Side-chain substitutions in a minibinder against PBS lyase

The target was a PBS lyase from Candidatus Marsarchaeota, possibly a single domain of the full protein. Its binding site was a mostly helical surface that mixed hydrophobic side chains with histidines and glutamates.

Target sequence: MAVNTQPLNAQVLESRLTILREMERMFESKNTEYFVKLLFHPDRVIRIRALSVLEVLGSKDVVEYIGRVLLEDPDPIVRHEAAFVLGQLGYKAGLPFLEKAALSDPSPIVRHESSVAIGVVGSPTSLPVLNEIYTKDSEEEVRFSAEIAITNIEYVAATGGNTEFSRKTGG

Starting minibinder, 85 residues: MTFTEEVLELSRARADEDGIPLREVMRRSILAGISDEDEAQYALDNLDLDDAEAVLEYLIKHGNRSNVIRYLIYGEEVIDSGLFR

All structures and outcomes here were computed rather than measured, so each statement about binding is a prediction from a modeled interface. Each round altered the reference, meaning the best design up to that point, and was compared with it.

Round 1 made the binder substitutions Phe3Asp/Phe84Asn. Phe3, in helix 1, lay against target Pro108, Ile109, His112 and Glu141, with a backbone hydrogen bond to Glu139, while the binder's loop residue Phe84 touched target Val53. The pair was predicted to weaken binding greatly and was dropped. The variant could not be placed reliably on the target. Losing aromatic packing and putting an acid near two glutamates were plausible causes, though neither substitution was tested alone.

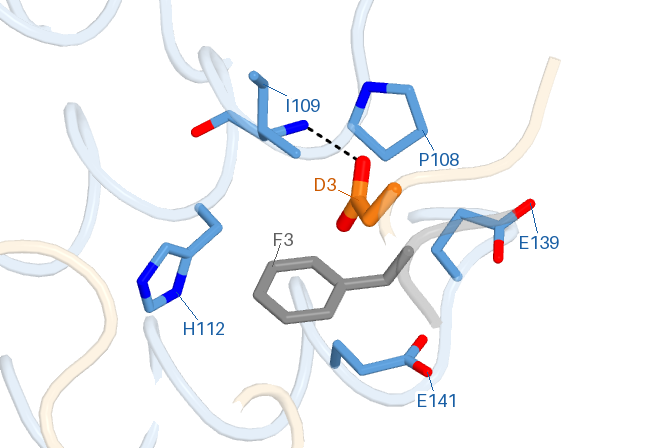
Phe3Asp, with the old side chain in gray, the new one in orange, and target Pro108, Ile109, His112, Glu139 and Glu141 in blue. Here and below, any dashes link polar atoms that lie close in one sampled model; the text follows the consensus of the predictions, so the two can differ.

Round 2 tried Pro21Arg in a binder loop that had no lasting contact with the target. Predicted binding was essentially unchanged, and the starting design remained the reference. Arginine found no stable partner either, suggesting that the position lay outside the working interface.

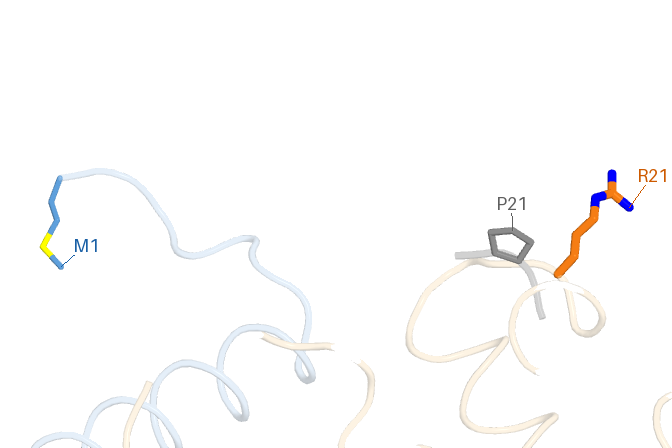
Pro21Arg, shown with target Met1.

Round 3 combined Glu6Arg/Arg85Ile. Glu6, in helix 1, hydrogen-bonded to target Ser107 and rested against Pro108 and Ile109. The binder's terminal Arg85 formed a salt bridge with target Glu55 and touched target Phe84. This variant was expected to be a weaker binder and was set aside. Its bound position was uncertain, and the loss of either polar interaction could have been responsible.

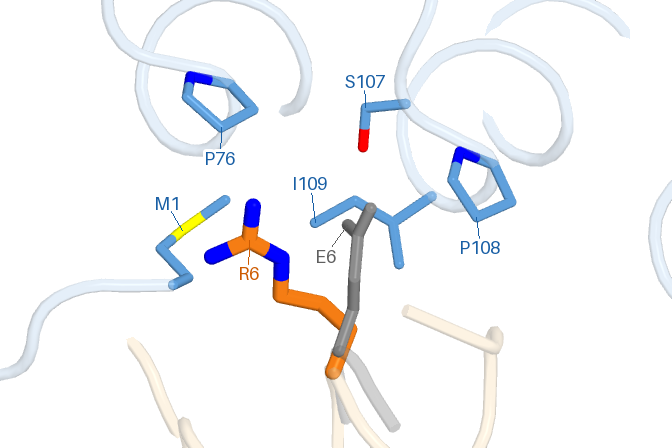
Glu6Arg, with target residues including Ser107, Pro108 and Ile109.

Round 4 introduced Ile69Arg/Tyr74Glu in helix 5. Ile69 sat against target His80 and Ile109, while Tyr74 contacted target Ile48 and Glu81 and hydrogen-bonded to Ser52 and Glu81. The combination was predicted to be severely damaging and was not kept. No dependable complex emerged. A charge in the isoleucine's partly nonpolar surroundings, repulsion between the new glutamate and target Glu81, or both may have been the cause.

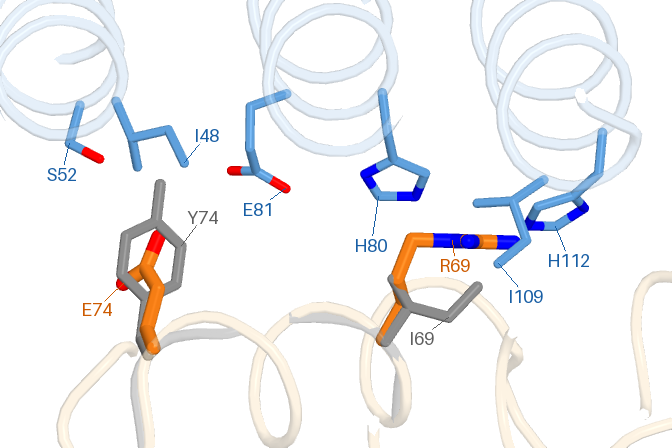
Ile69Arg/Tyr74Glu overlaid on the reference pose, with target Ile48, Ser52, His80, Glu81, Ile109 and His112.

Round 5 tested Arg70Trp, also in helix 5. The arginine formed salt bridges with target Glu55 and Glu81 and leaned on target Phe84. Predicted binding was reduced, so arginine stayed. The tryptophan's contacts could not be assigned, but a bulky neutral ring cannot form salt bridges and probably suited this acidic patch less well.

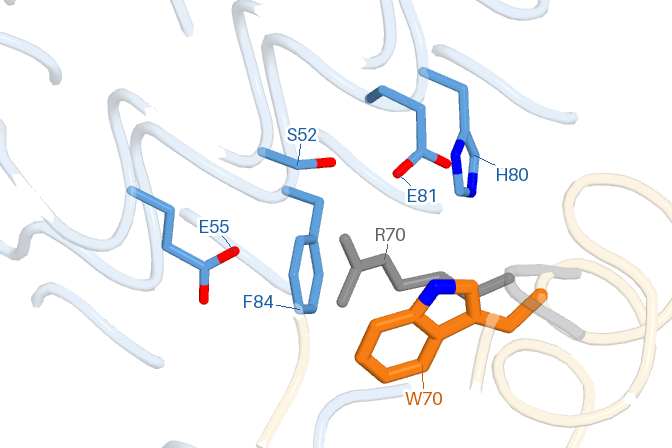
Arg70Trp among target Ser52, Glu55, His80, Glu81 and Phe84.

Round 6 made Val7Met/Leu10Tyr in helix 1, where Val7 touched target Ile109 and Leu10 touched target Ile77. The pair was predicted to impair binding and was discarded. The modeled complex was too uncertain to interpret. Both replacements were larger, so either may have crowded the helix against the target's isoleucines.

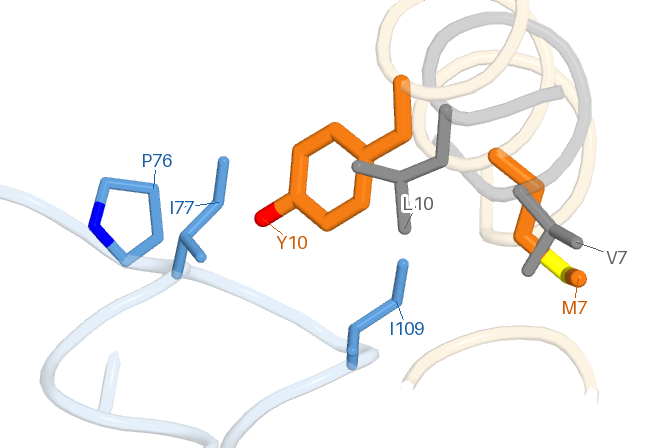
Val7Met/Leu10Tyr with target Pro76, Ile77 and Ile109.

Round 7 paired Tyr74Arg/Arg85Lys, replacing the tyrosine that met target Ile48, Ser52 and Glu81 and the arginine that met target Glu55 and Phe84. The substitutions were predicted to be tolerated, with no clear gain, and the reference stood. Arg74 kept a hydrogen bond to target Ser52 and formed a salt bridge with Glu81, while binder Arg70 lost its own bridge to that glutamate. Lys85 made no persistent contact. The new charge pair may have roughly offset the losses.

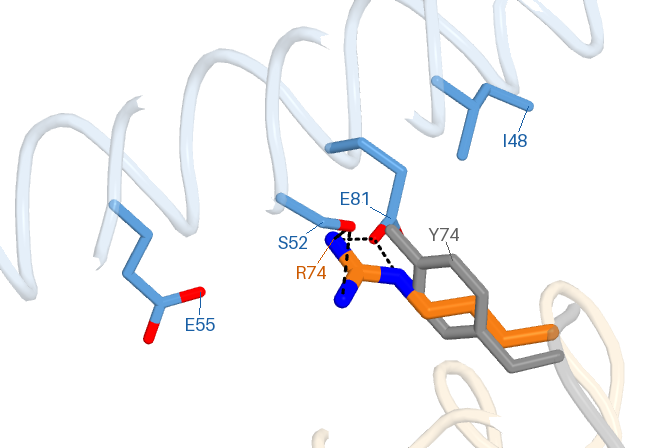
Tyr74Arg with target Ile48, Ser52, Glu55 and Glu81.

Round 8 tried Ile60Gln in helix 4, where the isoleucine lay against target Glu141. The substitution was predicted to strengthen binding, and this variant became the reference. Glutamine touched the same residue, so the contacts did not explain the gain. A flexible side chain without branching near the backbone may have fitted more comfortably beside the glutamate.

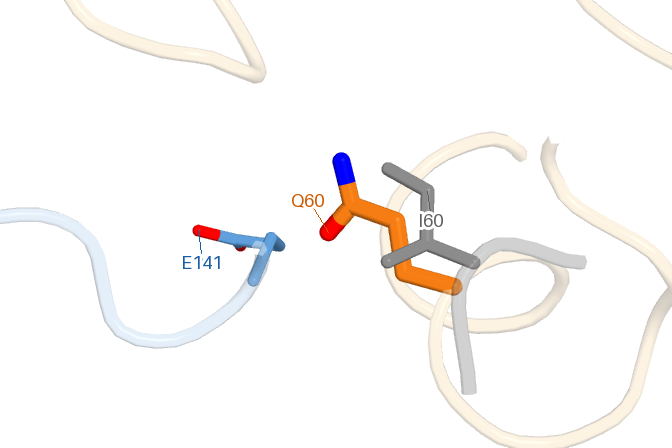
Ile60Gln beside target Glu141.

Round 9 introduced Glu6Asp/Phe84Tyr. Binder Glu6 hydrogen-bonded to target Ser107 and touched Pro108 and Ile109, and in this reference binder Phe84 rested on target Arg49 and Ser52. Predicted binding was sharply reduced, and neither substitution was kept. The variant had no trustworthy bound arrangement. Aspartate may have been too short to reach the serine, although the tyrosine's added hydroxyl could also have contributed.

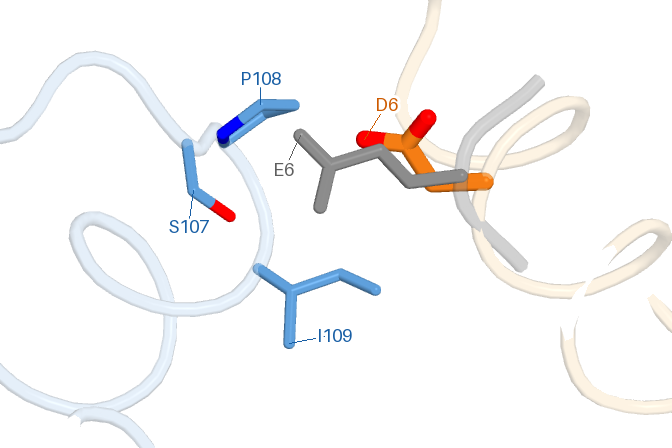
Glu6Asp with target Ser107, Pro108 and Ile109.

Round 10 tested Leu10Phe/Gln60Tyr, at binder positions that contacted target Ile77 and Glu141, respectively. The result was expected to be a far weaker binder, so the round 8 design remained the reference. Its placement on the target was unresolved. Either ring may have been too bulky, and although this echoed the aromatic substitution at position 10 in round 6, neither round isolated that position.

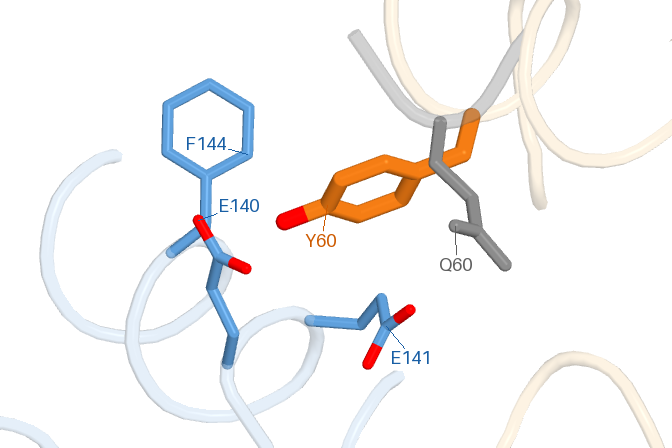
Gln60Tyr with target Glu140, Glu141 and Phe144.

Round 11 made Arg65Met/Val78Ala. Arg65, in helix 5, lay against target His112 and Ser145, hydrogen-bonded to Ser145 and the backbone of Glu141, and shared a backbone hydrogen bond with Gly171. Binder Val78, in helix 6, had no consistent target contact in this reference. The pair was predicted to be advantageous and was carried forward. Met65 only grazed target His112, and Ala78 remained unengaged, so the contacts did not account for the improvement. One possibility was that partly burying the arginine's charge had cost more than its hydrogen bonds returned, but the alanine could also have mattered.

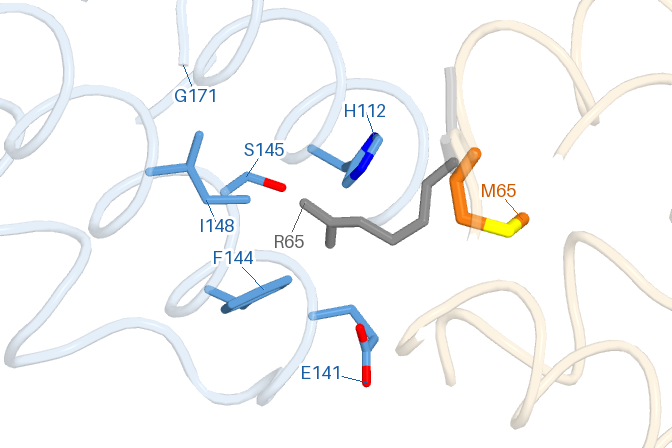
Arg65Met with target His112, Glu141, Phe144, Ser145, Ile148 and Gly171.

Round 12 tried Tyr74Phe, removing the hydroxyl from a residue that hydrogen-bonded to target Ser52 and Glu81 and pressed against Ile48 and Glu81. Predicted binding was about the same, and tyrosine was retained. Phenylalanine preserved the packing without the hydrogen bonds, which suggested that the hydroxyl contributed little on balance.

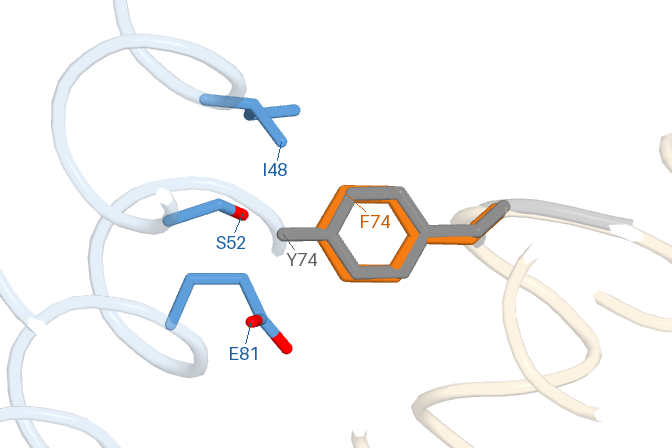
Tyr74Phe with target Ile48, Ser52 and Glu81.

Round 13 combined Gln60Met/Ser66Thr. Gln60 touched target Glu141, and Ser66, in helix 5, hydrogen-bonded to target Glu113. Together they were predicted to improve binding greatly, giving a new reference. Met60 stayed against Glu141, while Thr66 kept the hydrogen bond and added packing against target Phe84 and Glu113. Elsewhere, binder Phe3 gained packing with target Glu139, Arg70 lost its salt bridge to target Glu55, and Tyr74 lost its hydrogen bond to target Ser52. Threonine's extra methyl group plausibly filled a small gap, but its share of the gain could not be separated from methionine's.

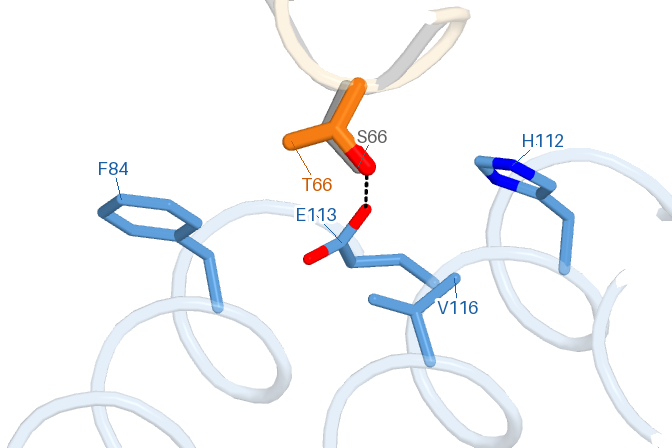
Ser66Thr with target Phe84, His112, Glu113 and Val116.

Round 14 introduced Phe3Gln/Leu83Asp. Phe3 nestled among target Pro108, Ile109, His112, Glu139 and Glu141, whereas the binder's loop residue Leu83 had no regular partner on the target. The pair was predicted to weaken binding markedly and was rejected. Gln3 kept the backbone hydrogen bond to Glu139 but packed only against Pro108 and Glu141. Binder Glu6 lost its contact with target Pro108 and gained a hydrogen bond to the backbone of Ile109. As in round 1, losing the ring at position 3 was a likely cause, though an effect of Asp83 could not be excluded.

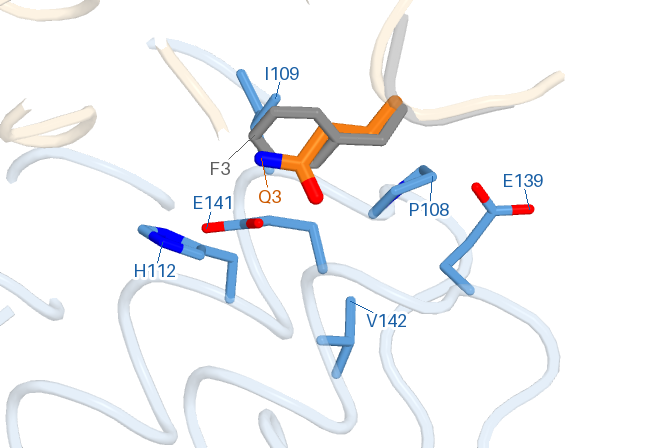
Phe3Gln with target Pro108, Ile109, His112, Glu139, Glu141 and Val142.

Round 15 tested Phe84Leu in the binder's terminal loop, where the ring now only brushed target Arg49 and Ser52. The substitution was predicted to be tolerated without clear benefit and was not adopted. Leucine made no sustained contact, while binder Arg85 gained packing against target Phe84, a hydrogen bond to Gln88 and a salt bridge with Glu113. The binder's ring had apparently contributed little in this reference.

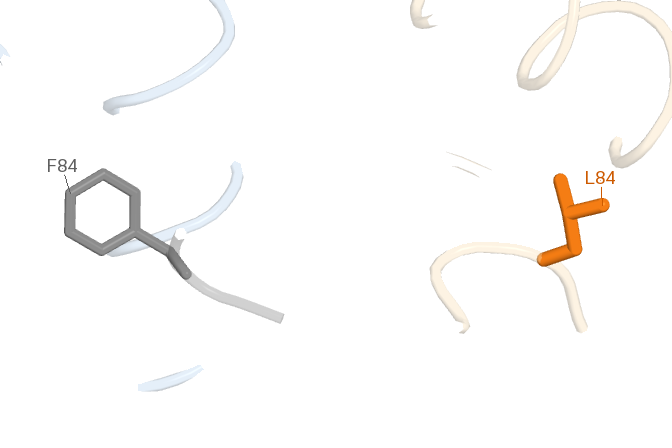
Phe84Leu, with the previous binder overlaid on the new pose and no target residue near enough to draw.

The best design overall came from round 13. It differed from the start by Ile60Met/Arg65Met/Ser66Thr/Val78Ala, had a confidently modeled interface, and was expected to be a much stronger binder.

Final sequence: MTFTEEVLELSRARADEDGIPLREVMRRSILAGISDEDEAQYALDNLDLDDAEAVLEYLMKHGNMTNVIRYLIYGEEAIDSGLFR

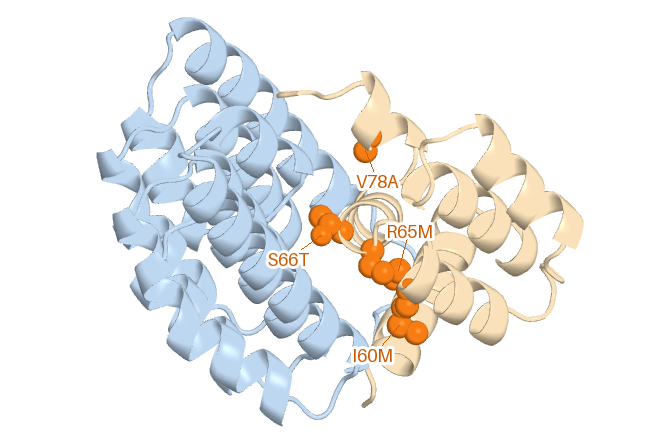
The whole final complex, with the target in pale blue, the binder in pale orange and the side chains that differ from the start as orange spheres.

Overall, the predictions favored an interface carried by binder helices 1 and 5. In helix 1, they favored an aromatic Phe3 against target Pro108, Ile109 and His112, a Glu6 able to reach target Ser107, and an aliphatic Leu10 on target Ile77. In helix 5, they favored a small hydrogen-bonding Thr66 beside target Glu113 and Phe84, a hydrophobic Ile69 against target His80 and Ile109, and a positive Arg70 near target Glu81. Binder Ile73 also contacted target Ile77 and Glu81 but was never varied. Position 74 accepted tyrosine, phenylalanine or, alongside Lys85, arginine. Beside target Glu141, flexible uncharged side chains were preferred, with methionine at binder positions 60 and 65 in the best design.

The predictions argued against a polar residue at binder position 3, a shorter or oppositely charged one at 6, aromatic rings at 10, 60 or 70, a positive charge at 69 and an acid at 74. Of these warnings, only the one for position 70 rested on a substitution tested alone, and the others were inferred from pairs.